# Side-chain swaps in a nanobody against 5-carboxymethyl-2-hydroxymuconate Delta-isomerase

Target, bacterial 5-carboxymethyl-2-hydroxymuconate Delta-isomerase: MPHLEIKYSIDIELDLNFLFDQLESAINELDASAGVCMCRAYPAKSYKHSHVMIEVWLLPKQHRDPVFTRALLKKLKDCVKKQVVNHSYVSVQLYYLDNNYVTGVAP

Starting nanobody, numbered sequentially like the target: QVQLQESGGGLVQAGGSLRLSCAASGNILRILTSGWYRQAPGKEREFVAGIDDEGITSYADSVKGRFTISRDNAKNTVYLQMNSLKPEDTAVYYCAVYGVPKSNPLSVTDYWGQGTQVTVSS

Co-folded model of the target and the binder:
């Protein structure tokens, strides 16, 4: 289950619901095994330089090799750049989860 | 629509060198990342080397220091220079790219070549 966190300076106006949909679609277009993506955003009131930072966590899989990884990073960066009208830094970091990860459904 | 053509495979003695080429043609707008993979008989296909459109490279541990990946953006071609070849490098080598097709410039799709045989004799 992928996780996406968007940390951004509050001066940047984002349509977060649309962006979440675009990021989830971008991941699943390259890797249909990704499925539902858990997305959340954190506006920063105090910041230096206008920026959007996306952090993505995925489980490692054999097909998630360096060629796939770099392609996904660029695709996600492009999703964000389409929404940012003003000059801003855009960064994407991907992390591969290790065995210290478990998930479930509540109640 | 989009076609990848590998070339440069063949038979070589251990310690020798080969240079593989992979040319992308057809309705491709741009290539984001490219890579080489290989598959020996009875084994799963494995990653060998990758390069992106910024020149960032990566290599499998088994080929580091012996293989070099490079690209020529004007020709939409990726190369694999294979030096100090060993019999365990014997495999079918496949080229793959992640690219943006002209028919759908909002999408990124992977494309694969048909493979080229590399045989390293002892």
């Amino acid at each position: 289950m992928p996780h996406l966190e968007i940390k951004y300076s509050i001066d940047i106006e984002l349509d977060l619901n649309f962006l979440f949909d675009q990021l989830e679609s971008a991941i699943n277009e390259l890797d249909a095994s990704a499925g539902v993506c858990m997305c959340r955003a954190y506006p920063a009131k105090s910041y230096k330089h206008s920026h959007v930072m996306i952090e993505v966590w995925l489980l490692p899989k054999q097909h998630r090799d360096p060629v796939f990884t770099r392609a996904l990073l660029k695709k996600l960066k492009d999703c964000v750049k389409k929404q940012v009208v003003n000059h801003s830094y855009v960064s994407v970091q991907l992390y591969y989860l290790d065995n210290n990860y478990v998930t479930g459904v509540a109640p | 629509q989009v076609q990848l053509q590998e070339s440069g495979g063949g038979l070589v003695q251990a310690g020798g060198s080969l240079r593989l080429s992979c040319a992308a043609s057809g309705n491709i707008l741009r290539i984001l990342t490219s890579g080489w993979y290989r598959q020996a008989p009875g084994k799963e296909r494995e990653f060998v080397a990758g390069i992106d459109d910024e020149g960032i490279t990566s290599y499998a541990d088994s080929v580091k220091g012996r293989f070099t990946i490079s690209r020529d953006n004007a020709k939409n071609t990726v190369y694999l220079q294979m030096n100090s070849l060993k019999p365990e490098d014997t495999a079918v080598y496949y080229c793959a790219v992640y690219g943006v097709p002209k028919s759908n410039p909002l999408s990124v799709t992977d494309y694969w070549g048909q493979g080229t045989q590399v045989t390293v004799s002892s």

All structures were predicted, and every outcome came from comparing computed interfaces rather than from measurement.

## Step 1: T33D and D53R

The starting nanobody served as the template. Its CDR1 residue T33 hydrogen-bonded to the backbone of target V67 and lay against V67, R70 and A71, while D53 in CDR2 formed a salt bridge with target K74. With both swapped, the modelled interface deteriorated sharply, and no reliable pose emerged. Burying a carboxylate or setting arginine beside lysine could each have been responsible.

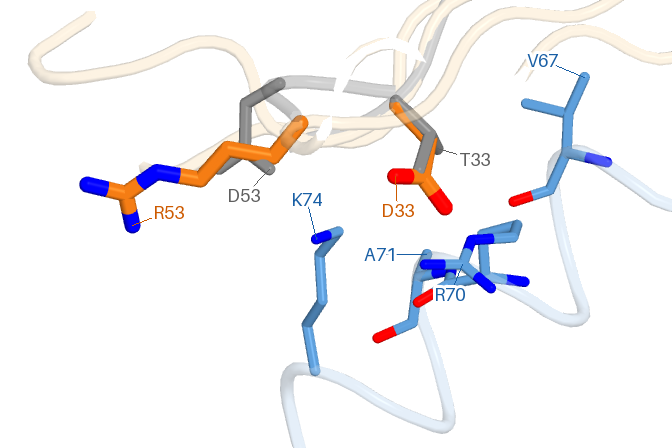
T33D and D53R overlaid on the earlier pose near target V67, R70, A71 and K74, with old side chains gray, new ones orange and target residues blue. Here and below, any dashes link polar atoms that lie close in one sampled model; the text counts only contacts that most of the models share.

## Step 2: T33Y

Tyrosine alone replaced T33, the threonine bonded to the target's V67 backbone. The variant ranked far lower and could not be placed with confidence. An aromatic ring was probably too large for a site so close to the target helix.

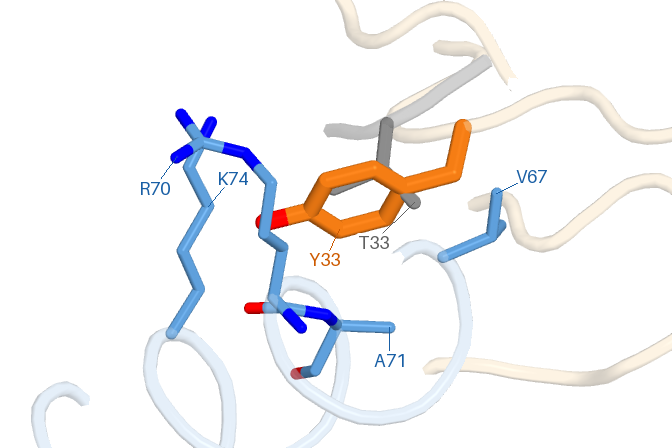
T33Y beside target V67, R70, A71 and K74.

## Step 3: G35L

G35 in CDR1, which only grazed target V67, became leucine. The modelled interaction got much weaker, leaving the pose uncertain. Glycine's lack of a side chain may have been what left room for V67.

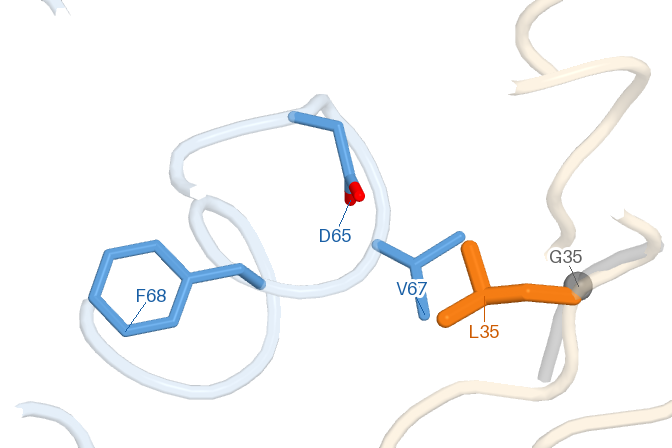
G35L overlaid on the earlier pose near target D65, V67 and F68.

## Step 4: Y98G

Glycine replaced Y98 in CDR3, whose ring rested on target L30, V67, F68 and A71. The modelled interface deteriorated severely. No dependable pose remained, plausibly because this hydrophobic patch had lost its main cover.

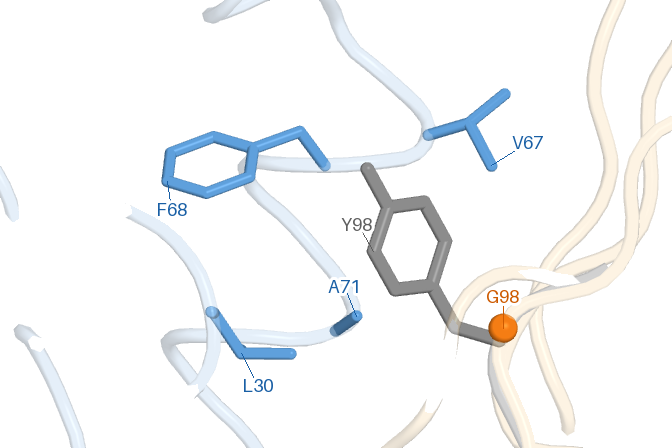
Y98G overlaid on the earlier pose near target L30, V67, F68 and A71.

## Step 5: T33K

Lysine was substituted for T33, which sat against target V67, R70 and A71. This design ranked far below the template, with no trustworthy placement. A long, positive side chain likely suited neither the tight space nor the neighbouring R70.

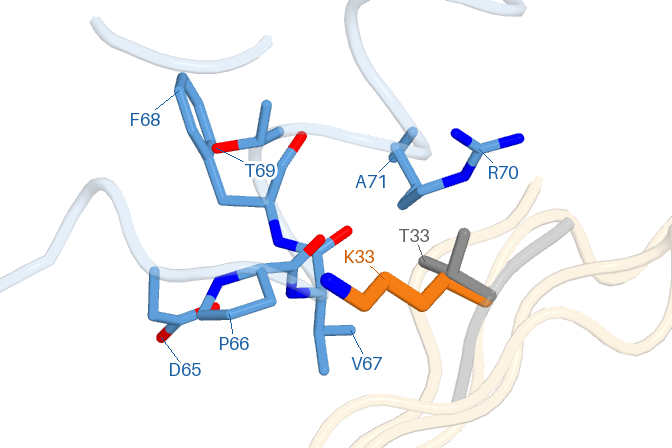
T33K overlaid on the earlier pose near target V67, R70 and A71.

## Step 6: D52W

D52 in CDR2, which lay against target R70 and K74 and formed salt bridges with both, was changed to tryptophan. A much weaker modelled interaction followed, and the pose was unresolved. The swap removed a complementary charge and added bulk, either of which may have mattered.

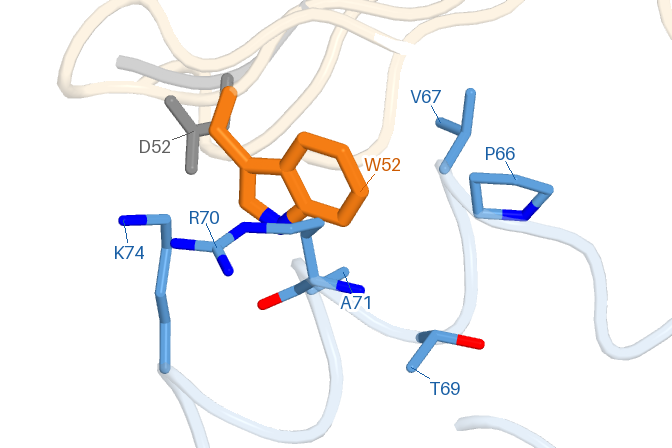
D52W overlaid on the earlier pose near target R70 and K74.

## Step 7: T33S and L106D

Serine replaced T33, the hydrogen-bond partner of target V67, and aspartate replaced L106 in CDR3, which only brushed target K75 and K82. The modelled interface improved, and this variant became the template. S33 kept the backbone bond and the packing with V67 and A71, though not R70, while D106 gained a salt bridge with K82. Both looked chemically suitable, but their contributions could not be separated.

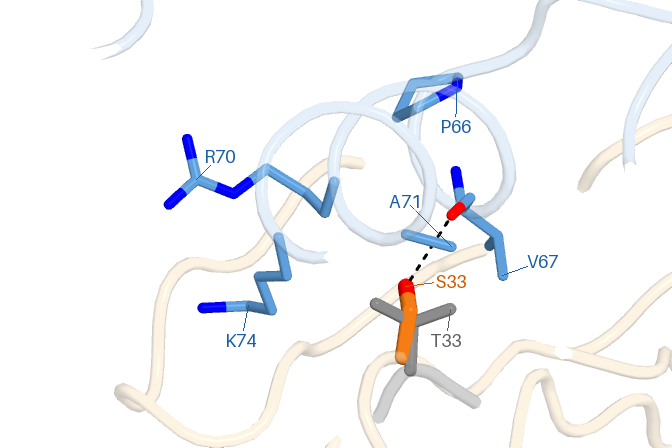
T33S beside target V67, R70 and A71.

## Step 8: E54D and P105L

E54 in CDR2, salt-bridged to target R70 and K74, was shortened to aspartate. P105 in CDR3, which had no persistent target contact, became leucine. The ranking hardly moved, and the template was retained. D54 bridged only to K74 and L105 stayed clear of the target, suggesting that a shorter acid could suffice at position 54.

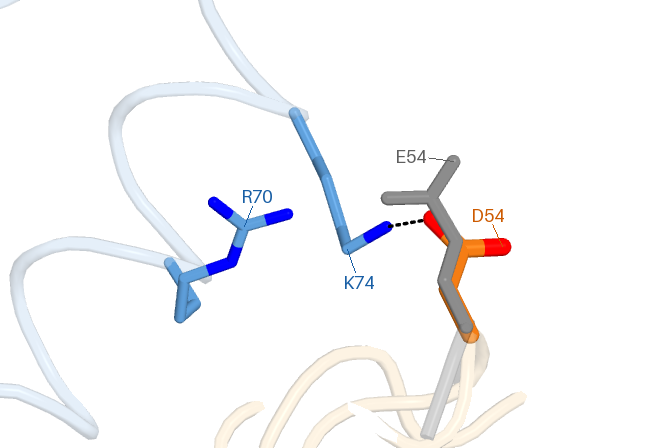
E54D beside target R70 and K74.

## Step 9: I56V

I56 in CDR2, which leaned on target R70, was trimmed to valine. The modelled interaction stayed about as strong, and the swap was not adopted. V56 still reached R70, so the extra carbon apparently added little.

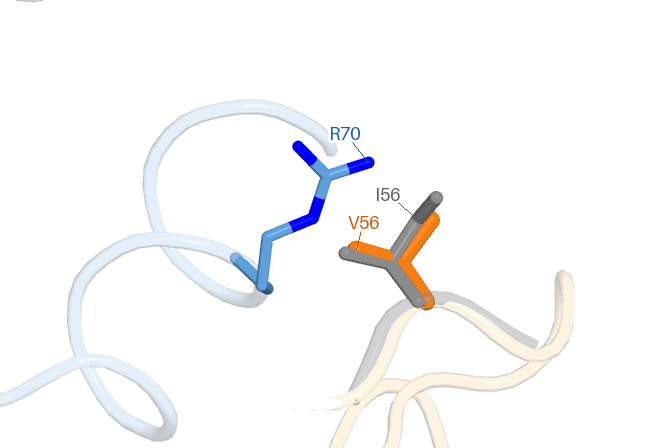
I56V beside target R70.

## Step 10: R30E and S107A

R30 in CDR1, salt-bridged to target D78, became glutamate, and S107 in CDR3, in marginal contact with target E29 and K75, became alanine. The variant ranked level with the template and was set aside. E30 made no lasting contact, while A107 remained marginal. The D78 bridge thus seemed dispensable.

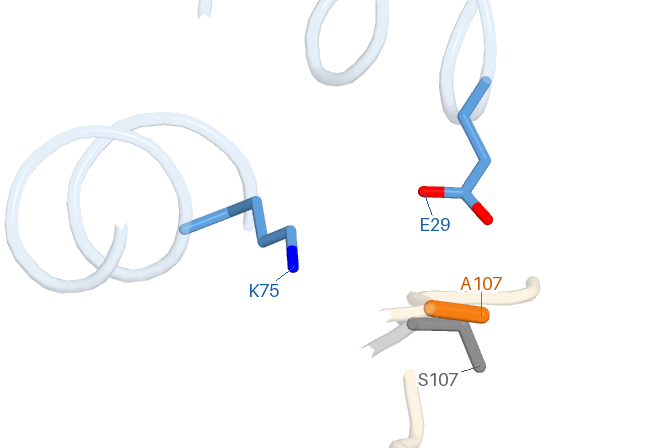
S107A beside target E29 and K75.

## Step 11: D110H

Histidine replaced D110, a CDR3 residue without a stable target contact. The design ranked higher and was carried forward as the template. H110 did not engage the target either, although binder L32 now packed against target A71. An indirect effect on loop shape or charge was possible, but the contacts did not establish a cause.

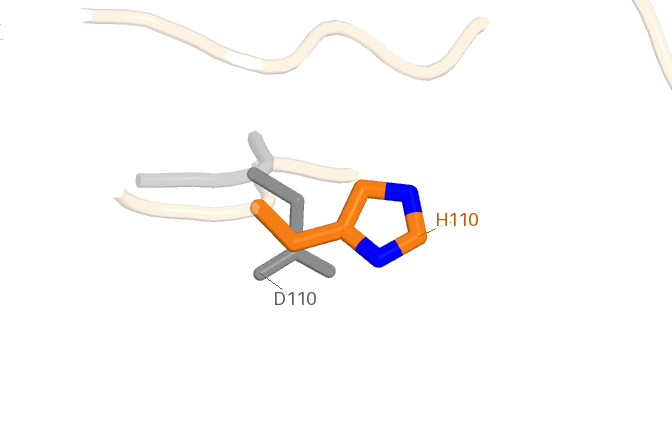
D110H, with no target residue close enough to be drawn.

## Step 12: D106S

In the new template, D106 formed a salt bridge with target K82 and a hydrogen bond to K75 through its own backbone. Swapping it for serine left the modelled interface essentially unchanged, and D106 stayed. S106 lost the bridge but kept the backbone bond, so the charge appeared unnecessary here.

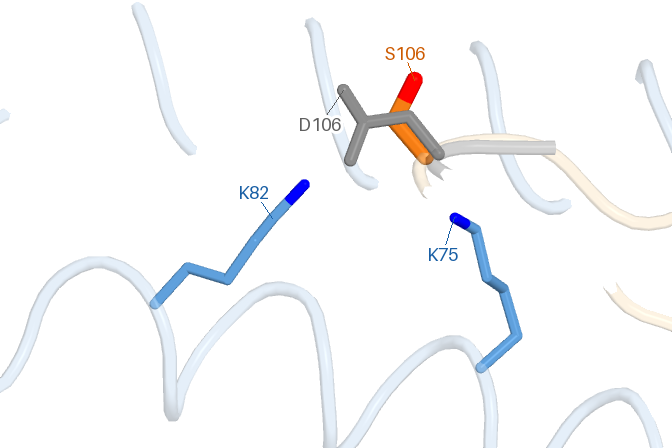
D106S beside target K75 and K82.

## Step 13: S33I

Isoleucine replaced S33, which in this template bonded to the target's V67 backbone and touched V67, R70 and A71. The modelled interaction weakened greatly. I33 kept the packing but lacked the hydrogen bond, and binder L32, D52 and D53 stopped packing against target A71, R70 and K74, respectively. Extra bulk without a hydroxyl probably unsettled the neighbouring contacts.

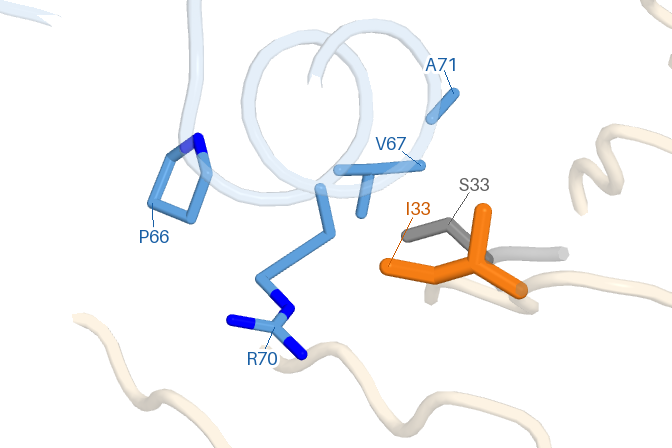
S33I beside target V67, R70 and A71.

## Step 14: E54Q and I56P

Glutamine replaced E54, the partner of target R70 and K74, and proline replaced I56, which rested on R70. Together the swaps ranked far lower. Q54 merely skimmed K74, P56 scarcely reached R70, and binder L32 left target A71. Lost charge, a proline-distorted CDR2 or both could have accounted for the drop.

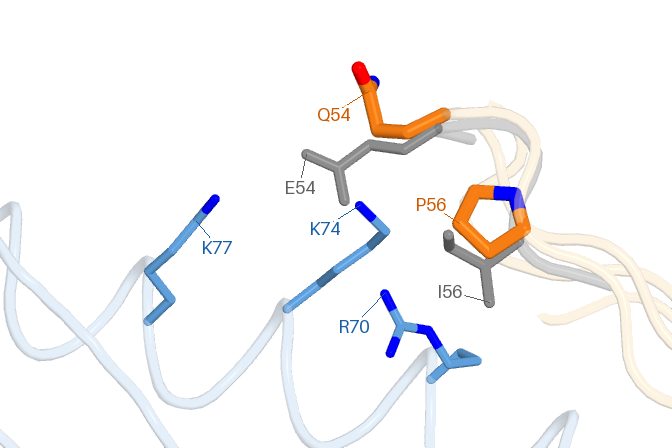
E54Q and I56P beside target R70, K74 and K77.

## Step 15: S33T

S33, bonded to the backbone of target V67, was returned to threonine. No appreciable change in rank resulted, and serine was kept. T33 made the same contacts, although binder L32 and D52 lost their packing with target A71 and R70, respectively. Either small hydroxyl side chain seemed to fit. As step 12 was also neutral, neither swap from step 7 could be credited alone.

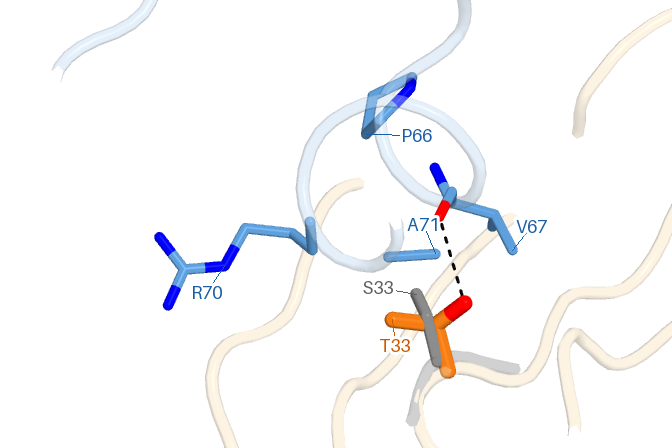
S33T beside target V67, R70 and A71.

## Step 16: Y98G

Glycine again replaced Y98, which still covered target L30, V67, F68 and A71. As in step 4, the modelled interface deteriorated drastically and no credible pose was found. The intervening gains evidently could not compensate for the missing ring.

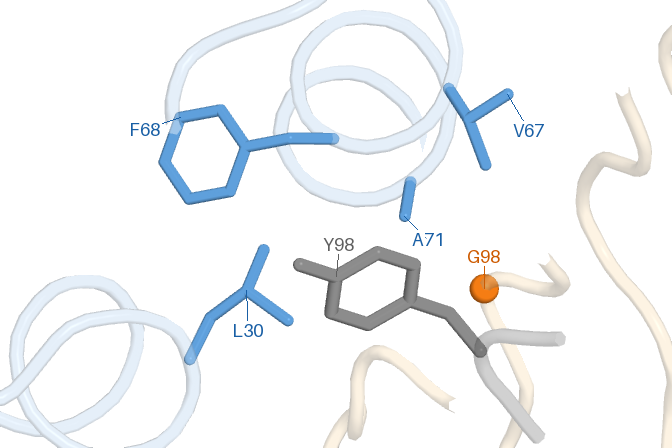
Y98G near target L30, V67, F68 and A71.

## Step 17: L32V

L32 in CDR1, resting on target A71, was shortened to valine. The modelled interaction was comparable, so the template stood. V32 touched target K74 instead, binder R30 lost its bridge to target D78, and binder V108 stopped packing against target L30 and K75. The contacts did not explain why these losses cost so little.

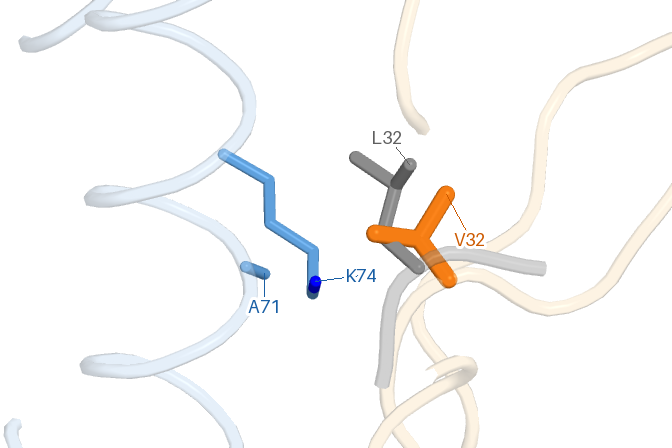
L32V beside target A71 and K74.

## Step 18: I56F and V108I

Phenylalanine replaced I56, which lay on target R70. Isoleucine replaced V108 in CDR3, which touched target L30 and K75 and bonded through its backbone to target E29. The variant ranked about the same and was not kept. F56 still met R70, I108 packed against E29 and L30 without the backbone bond, and binder L32 lost target A71. Both positions appeared to accommodate larger hydrophobic residues.

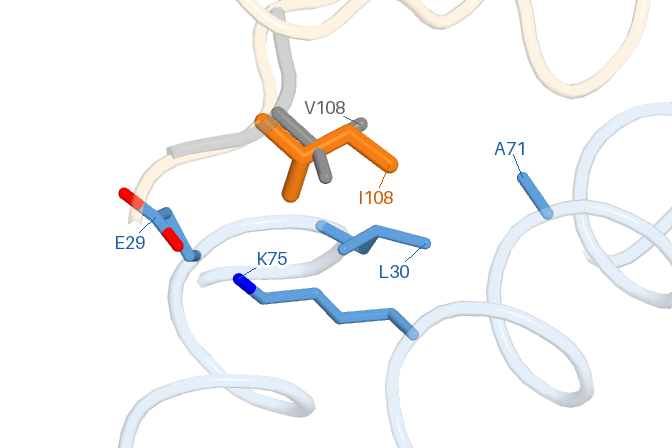
V108I beside target E29, L30, A71 and K75.

## The final design: T33S, L106D and D110H

The best design was the template from step 11, which ranked far higher than the starting nanobody and had a confidently predicted interface.

Final nanobody: QVQLQESGGGLVQAGGSLRLSCAASGNILRILSSGWYRQAPGKEREFVAGIDDEGITSYADSVKGRFTISRDNAKNTVYLQMNSLKPEDTAVYYCAVYGVPKSNPDSVTHYWGQGTQVTVSS

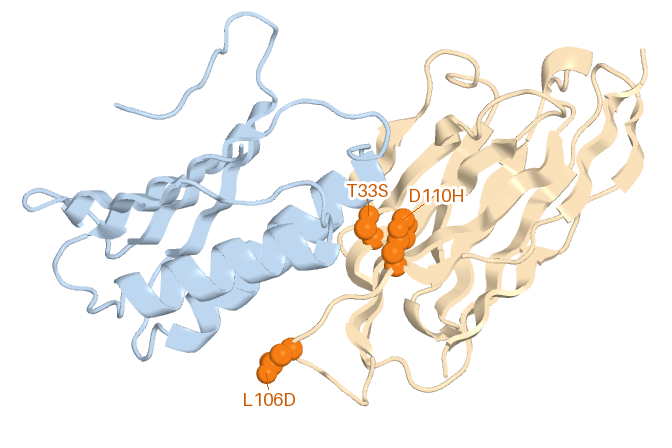
The final complex, with the target pale blue, the binder pale orange and the side chains changed by T33S, L106D and D110H as orange spheres.

## What the predictions favored

The predictions favored a close fit around target V67. Binder position 33 needed a small hydroxyl residue, serine or threonine, to bond to the V67 backbone, with glycine retained at 35 and Y98 covering target L30, V67, F68 and A71. Framework Y37 and F47, with S58 in CDR2, contacted the target's D65–V67 stretch but were never varied.

Target R70 and K74 were matched by acids at binder positions 52–54, with the clearest single-swap evidence at 52. Position 56 accepted hydrophobic side chains of different sizes against R70. The salt bridges to target D78 and K82 appeared optional, and histidine was preferred over aspartate at binder position 110 despite making no steady contact.

The models argued against bulky or charged residues at binder position 33, leucine at 35, tryptophan at 52 and removal of the Y98 ring. They also disfavored glutamine at 54 combined with proline at 56.